Biochemist: The target is the bacterial RNA polymerase sigma factor RpoD, with this sequence: MIENPVDYTTRIVLREQLDEVLDTLTDREENVLRLRFGLDDGKMRTLEDVGKVFNVTRERIRQIEAKALRKLRQPSRSKPLRDFIED

The starting nanobody, numbered sequentially along the chain, is: QVQLVETGGGSVQAGDSLTLSCAASERISSFEFLGWYRQVPGKEREPVAALFKLFGIINYADSVEGRFTISRDNAKNTMYLRMSSLKPEDTAVYYCAASFTLTSLDDLDYWGQGTQVTVSS

This is the structural model for those sequences.
Amino acid sequence: MIENPVDYTTRIVLREQLDEVLDTLTDREENVLRLRFGLDDGKMRTLEDVGKVFNVTRERIRQIEAKALRKLRQPSRSKPLRDFIED
Amino acid sequence: QVQLVETGGGSVQAGDSLTLSCAASERISSFEFLGWYRQVPGKEREPVAALFKLFGIINYADSVEGRFTISRDNAKNTMYLRMSSLKPEDTAVYYCAASFTLTSLDDLDYWGQGTQVTVSS
Repeated sequence: MIENPVDYTTRIVLREQLDEVLDTLTDREENVLRLRFGLDDGKMRTLEDVGKVFNVTRERIRQIEAKALRKLRQPSRSKPLRDFIED
Repeated sequence: QVQLVETGGGSVQAGDSLTLSCAASERISSFEFLGWYRQVPGKEREPVAALFKLFGIINYADSVEGRFTISRDNAKNTMYLRMSSLKPEDTAVYYCAASFTLTSLDDLDYWGQGTQVTVSS
């Protein structure tokens, strides 16, 4: 699934599509998701830890994350990612 | 009610390889999050490998990067952790975990019972 030569080219295209979809979010929403799920550095963070970075409460981060994830699940926004994601 | 069952743990020597399996009672492809965690006595449970379906991304802890590989087999409804070049510091109870949503990442919905991995020097 994850580590074969064919997937190398697919990962490059998927990364570009992920960046495009994230660009449709507000800067705050995008940055929260990137830190929360380790999209850049591979390190997941708790809501509390992300809150410390943005100097807001964990509940505020939870709300931002929930809104951002709802936007990404909309068919027009998530369709490019779904074409490459294995079910 | 989702059940996750780990198998494949055991005692091995440093440098050996071991593959853990996590069989799920629900379709493995339905989870937005699939992951492996480990816990050494006296320490907090820590993530080892994580798969995020929405983002198409796999994350590994720095300490296992390049040595461990997470994978899944949708037909067998099973997730795997292939561990190579094992070190004594990899000794821990390993847990598989899953969630149908990414919003529950801090408090994951489903956990296995754990399987012990012991690596002797």

Structural biologist: Every structure and outcome here is a computed prediction, not a measurement.

Biochemist: Consider F55P+D106N in the nanobody. Does it raise, lower or preserve binding?

Structural biologist: It lowers predicted binding sharply, with no reliable pose. In the starting design, our first template, F55 in CDR2 rests among the target's hydrophobic L18, L33, F37, L39 and L72, while D106 in CDR3 forms a salt bridge with target R36. Proline has little reach and constrains the backbone, and asparagine lacks the charge. Either could be responsible.

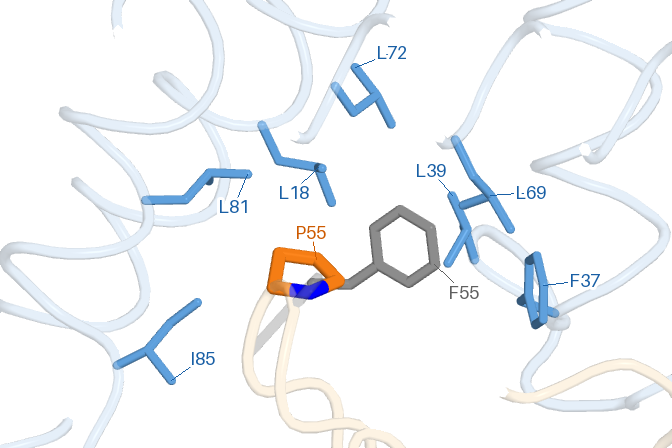
F55P laid onto the template's pose near target L18, F37, L39 and L72, with the old side chain gray, the new one orange and target residues blue. The close-ups each come from a single predicted structure, whose polar contacts are dashed; the text goes by what most predictions agree on, which may be fewer bonds.

Biochemist: Would F52I+T101I+L105F make the binder better?

Structural biologist: Probably, yes, by a large predicted margin, so it becomes the template. In CDR2, I52 keeps target F37 but gives up M44. In CDR3, I101 leans on target R73, where threonine had no steady contact, and F105 meets target R36, F37 and M44, as leucine did. The pose shifts, and binder Y60 gains backbone hydrogen bonds with target G42 and M44. Extra hydrophobic surface in CDR3 may help, but no single swap can take the credit.

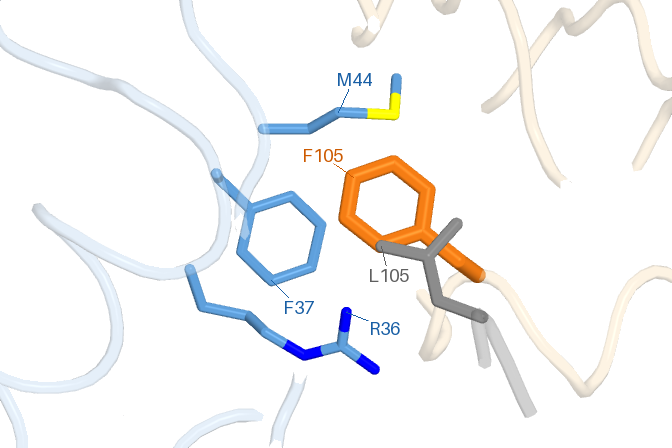
L105F beside target R36, F37 and M44.

Biochemist: If L54V+F55Y were the only difference from the template, would binding remain the same?

Structural biologist: No, it is expected to fall steeply, and no credible pose emerges. Binder L54 touches target L72, and F55 now lies against target L18, F37, L39 and L72. Valine shortens the first side chain, while tyrosine brings a hydroxyl into oily surroundings, where it may lack a partner.

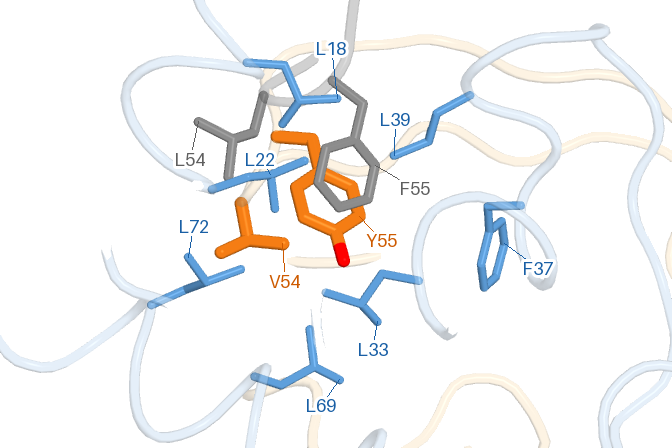
L54V+F55Y near target L18, F37, L39 and L72.

Biochemist: Does F55Y+L102E leave binding unchanged?

Structural biologist: No, computed binding goes far down, without a dependable pose. Binder L102 in CDR3 nestles against target L69 and L72, and burying glutamate's charge between leucines should be costly. Tyrosine at 55 recurs, though again with another plausible culprit.

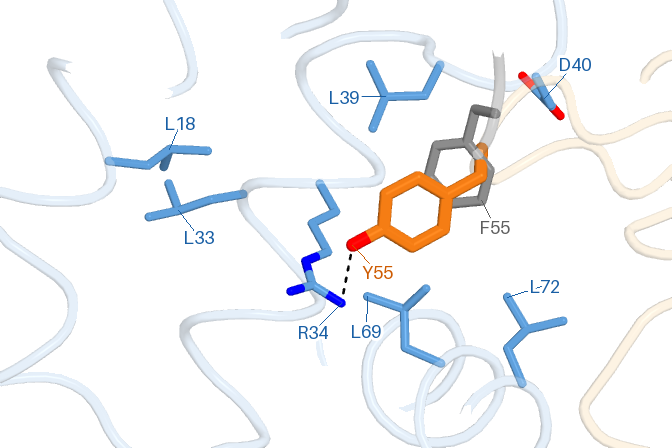
F55Y near target L18, L33, L39 and L72.

Biochemist: Any binding benefit from F55V+I57F?

Structural biologist: None. The pair is a major predicted liability, and the model cannot place the binder with confidence. Valine may underfill the hydrophobic patch that binder F55 occupies. Phenylalanine may meanwhile crowd the spot where binder I57, also in CDR2, meets target L39.

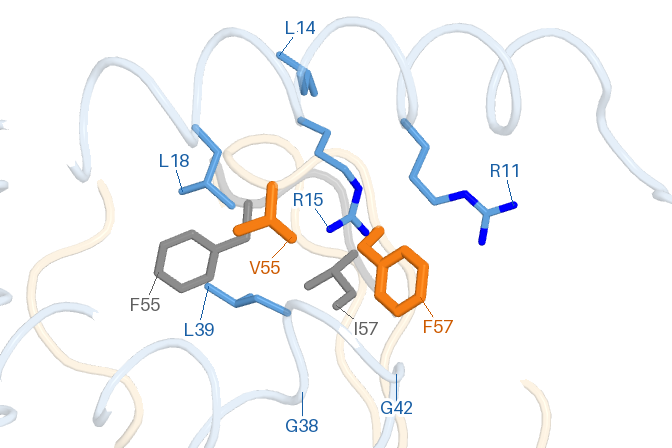
F55V+I57F near target L14, L18, G38 and L39.

Biochemist: Consider E32R+I52M+I101N. Does binding rise, fall or hold?

Structural biologist: It falls a long way in the prediction, leaving no trustworthy pose. Binder E32 in CDR1 has no steady contact, but arginine there might be repelled by this arginine-rich target. Methionine replaces the branched I52 against target F37 with a more flexible chain, and asparagine removes the hydrophobic surface that I101 offers target R73.

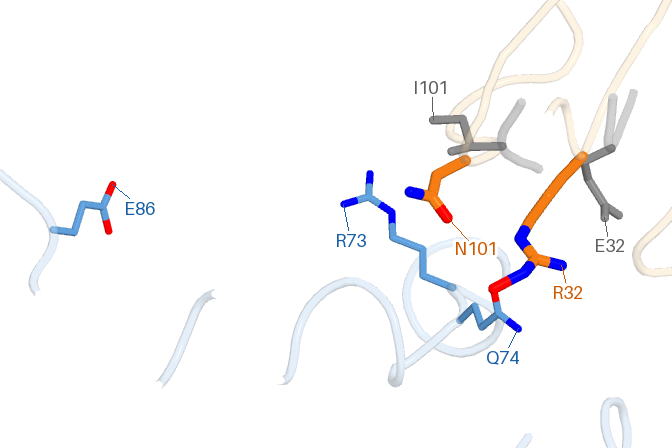
E32R and I101N near target R73, Q74 and E86.

Biochemist: Would N59K+S104P improve the binder?

Structural biologist: Probably not; it looks far worse, and its pose is uncertain. Binder N59 in CDR2 hydrogen-bonds to the backbone of target F37 and fits against G42 and M44. In CDR3, S104 hydrogen-bonds to target E65. Lysine is probably too long to mimic the asparagine, and proline has no hydrogen bond to donate.

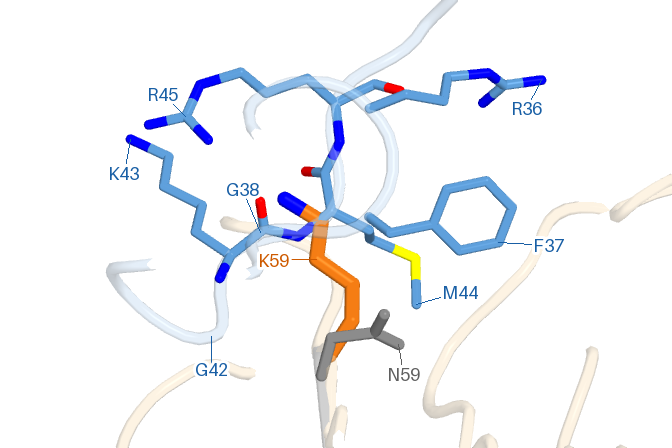
N59K laid onto the template's pose near target F37, G42, K43 and M44.

Biochemist: With only I57T+I101T+F105L changed, would binding stay the same?

Structural biologist: No, it would decrease greatly by this prediction. Binder T57 only grazes target L39, T101 loses its hold on target R73, and L105 keeps target F37 and M44 but loses R36. The pose moves, and binder L102's backbone hydrogen bond to target R73 disappears. Each swap trims hydrophobic surface, which plausibly loosens the fit.

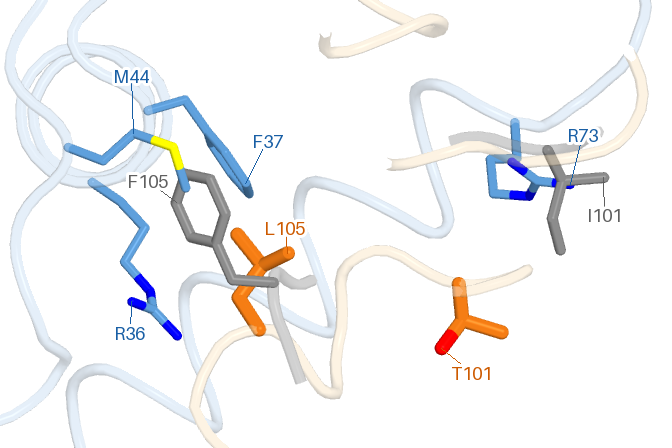
I101T and F105L with target R36, F37, M44 and R73.

Biochemist: Does T103R+F105L leave binding as it is?

Structural biologist: No, modelled binding drops heavily. Position 103 in CDR3 only brushes the target with either side chain. L105 keeps target R36 and F37 and gains a backbone hydrogen bond to E65, but loses M44. In the shifted pose, binder L54 leaves target L72, and binder L102 leaves both L69 and L72. A new salt bridge from binder E32 to target R73 apparently cannot compensate.

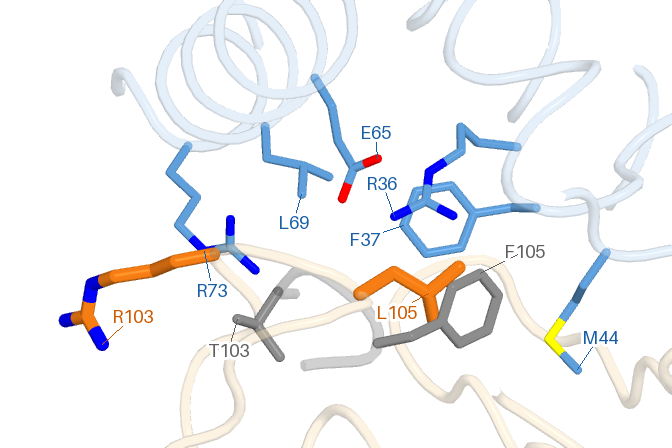
T103R+F105L with target R36, F37, M44, E65, L69 and R73.

Biochemist: Is there any benefit from G56D+N59F+L102K?

Structural biologist: None; the predicted cost is large, and no convincing pose remains. Binder G56 in CDR2 skims target L14, so aspartate would put a charge beside a leucine. Lysine at 102 would do likewise at target L69 and L72. Phenylalanine cannot make N59's hydrogen bond to the backbone of target F37.

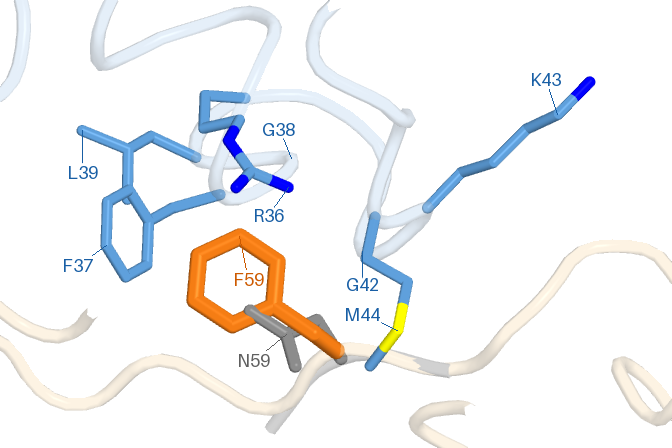
N59F laid onto the template's pose near target F37, G38, G42 and M44.

Biochemist: Consider G56I+I57V. Does it raise, lower or preserve binding?

Structural biologist: It raises predicted binding, and this variant becomes the template. Binder I56 makes real contact with target L14, and the smaller V57 still reaches target L39. Nearby, binder L54 gains target S78 and L81, while F55 loses L18. Covering L14 with a hydrophobic side chain is a plausible reason, though the swaps are not separated.

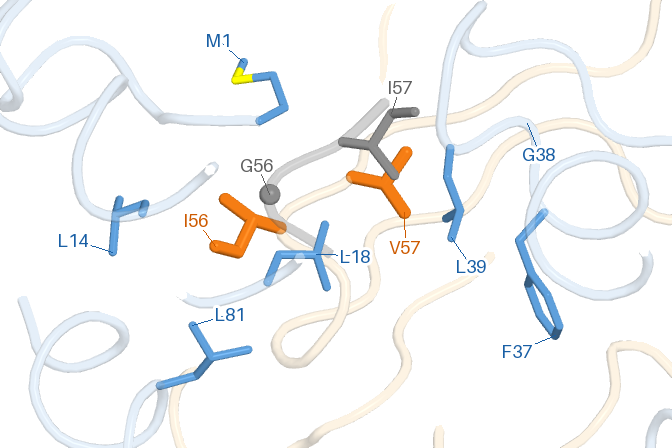
G56I+I57V with target L14, L18, L39 and L81.

Biochemist: Would K53Y+F105Y make a better binder?

Structural biologist: Probably not; it looks much worse, with no reliable pose. Binder K53 in CDR2 lies along target I85, and tyrosine trades its flexible, charged chain for a rigid ring. At 105, the added hydroxyl may fit poorly among target R36, F37 and M44.

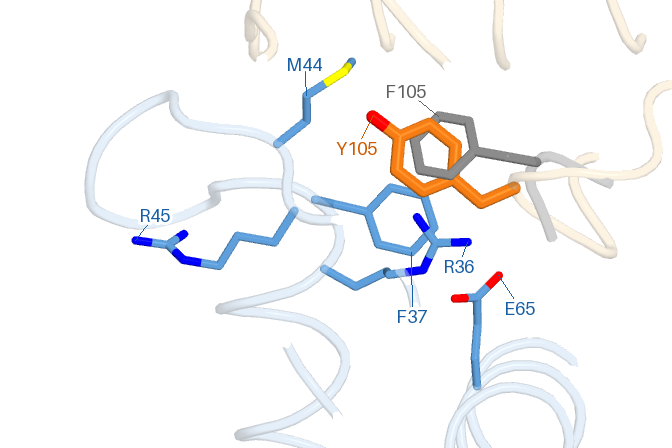
F105Y near target R36, F37, M44 and E65.

Biochemist: If F55L+D106E were the only difference, would binding remain the same?

Structural biologist: No, it is predicted to increase, and both swaps enter the template. Binder L55 keeps target F37 and L39 but gives up L33 and L72. E106 retains the salt bridge to target R36, yet comes close to the like-charged E65, and binder S104 loses its hydrogen bond to that glutamate. Both swaps conserve the chemistry, but these contacts do not explain the gain.

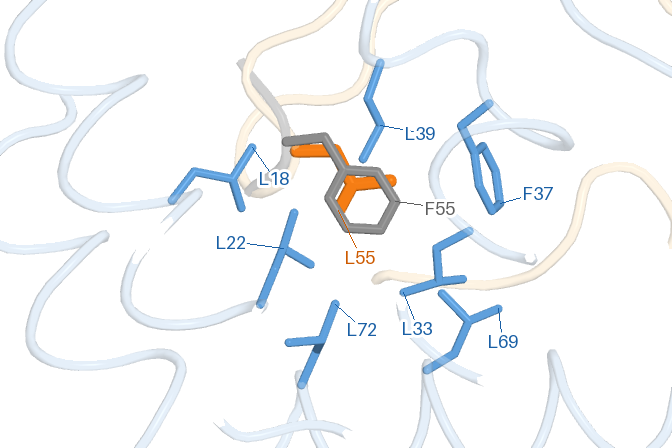
F55L with target L33, F37, L39 and L72.

Biochemist: Does I101V+T103R+F105L leave binding unchanged?

Structural biologist: No, computed binding goes down sharply. Locally, little changes: V101 still touches target R73, R103 remains marginal, and L105 meets target R36, F37 and M44. Farther off, binder E32 gains a salt bridge to target R73, but binder L54 loses target S78, L81 and R82. As with the earlier T103R+F105L, changes in CDR3 seem to unsettle CDR2.

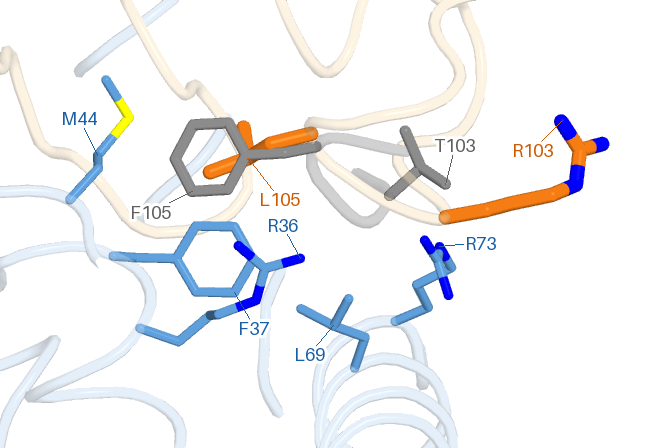
T103R and F105L with target R36, F37, M44, L69 and R73.

Biochemist: Any binding benefit from L54D+T103Y?

Structural biologist: None. It is a severe liability in the prediction, which finds no dependable pose. Aspartate would replace binder L54's hydrophobic contact along target S78, L81 and R82 with a short, charged group. Binder T103 only skims target F37, L69 and R73, but that need not mean there is room for tyrosine.

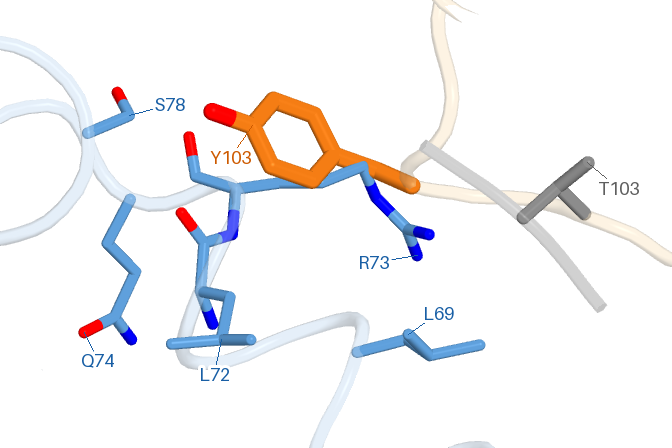
T103Y laid onto the template's pose near target L69, L72 and R73.

Biochemist: Consider V57F+T103D. Which way does binding move?

Structural biologist: Far down, as modelled, and the pose is unresolved. Position 57 accommodates isoleucine or valine against target L39, so a ring may be too bulky. Aspartate at 103 would bring a charge near target F37 and L69, which could also hurt.

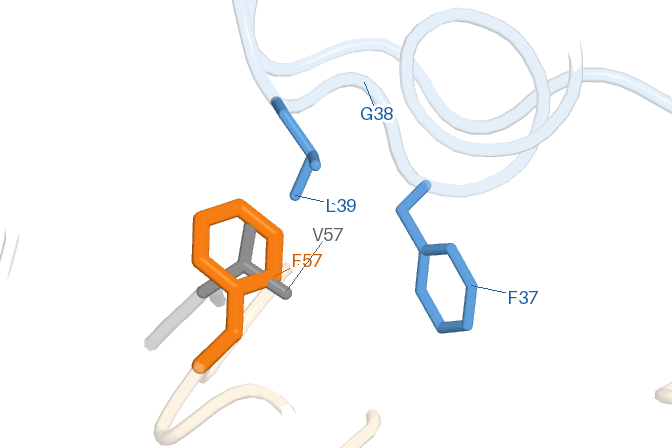
V57F near target F37, G38 and L39.

Biochemist: Would L54Q+I56L+T103N make the binder better?

Structural biologist: Probably not; it looks far worse, with no credible pose. Glutamine puts a polar group where binder L54 meets target L81. Leucine changes the branching of I56, which now lies against target L14 and R15, and asparagine alters the lightly engaged position 103. The lost hydrophobic contact at 54 is one suspect.

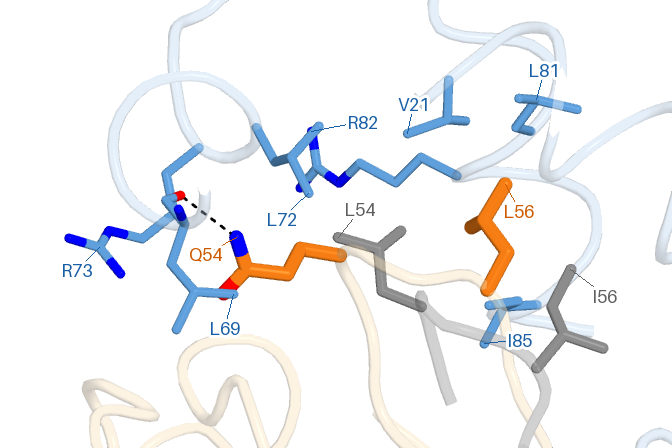
L54Q and I56L near target L72, L81, R82 and I85.

Biochemist: If I52M+V57T+S104D were the only difference, would binding hold?

Structural biologist: No, a large decrease is expected, and the binder has no settled placement. Methionine again replaces I52 against target F37, and threonine makes binder V57's contact with target L39 more polar. Binder S104 sits lightly by target E65, so aspartate may add repulsion where binder E106 is already close.

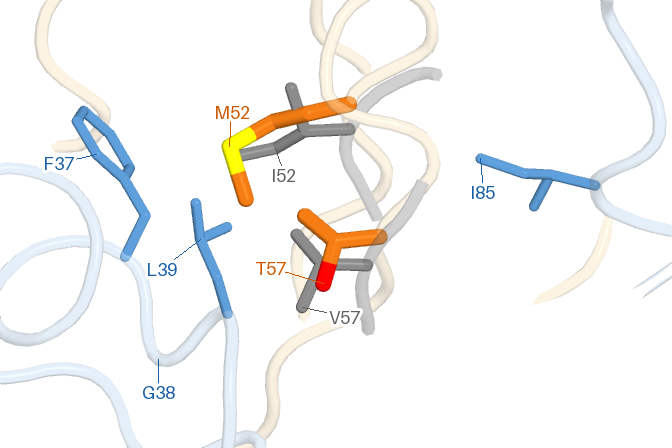
I52M and V57T near target F37, G38, L39 and I85.

Biochemist: Which design is best overall?

Structural biologist: The template carrying F52I+F55L+G56I+I57V+T101I+L105F+D106E. Its predicted binding is far better than the start's, and its modelled interface is confident. Its sequence is: QVQLVETGGGSVQAGDSLTLSCAASERISSFEFLGWYRQVPGKEREPVAALIKLLIVINYADSVEGRFTISRDNAKNTMYLRMSSLKPEDTAVYYCAASFILTSFEDLDYWGQGTQVTVSS

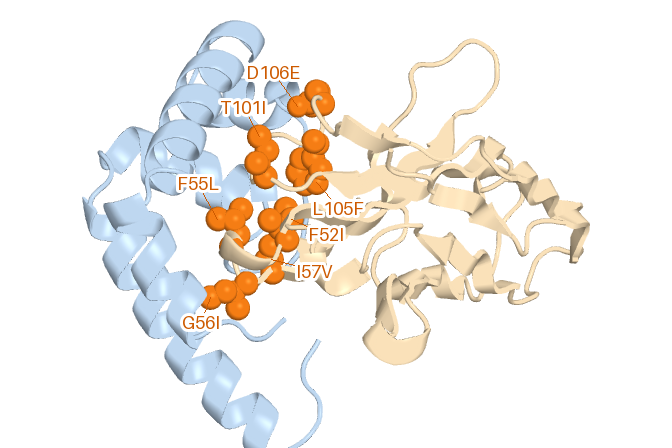
The whole final complex, with the target pale blue, the binder pale orange and side chains that differ from the start as orange spheres.

Biochemist: What does this target want from a binder?

Structural biologist: The predictions favor hydrophobic side chains of moderate size in CDR2: I52 and L55 on target F37, L55 and V57 on target L39, I56 on target L14 and R15, and L54 along target S78, L81 and R82. In CDR3, they favor I101 against target R73, L102 on target L69 and L72, and the ring of F105 among target R36, F37 and M44.

Polar contacts complete the modelled interface. Binder N59 and Y60 hydrogen-bond to the target backbone, and an acid at 106 pairs with target R36. Binder E32, K53 and D62 form salt bridges with target R82, D87 and K43, respectively.

The predictions disfavor polar or charged groups at the hydrophobic positions, tyrosine at 55 or 105, phenylalanine at 57, a return to leucine at 105, and replacing N59 or T103. Every variant combines several swaps, so these are preferences inferred from combinations, and no single swap is proven responsible.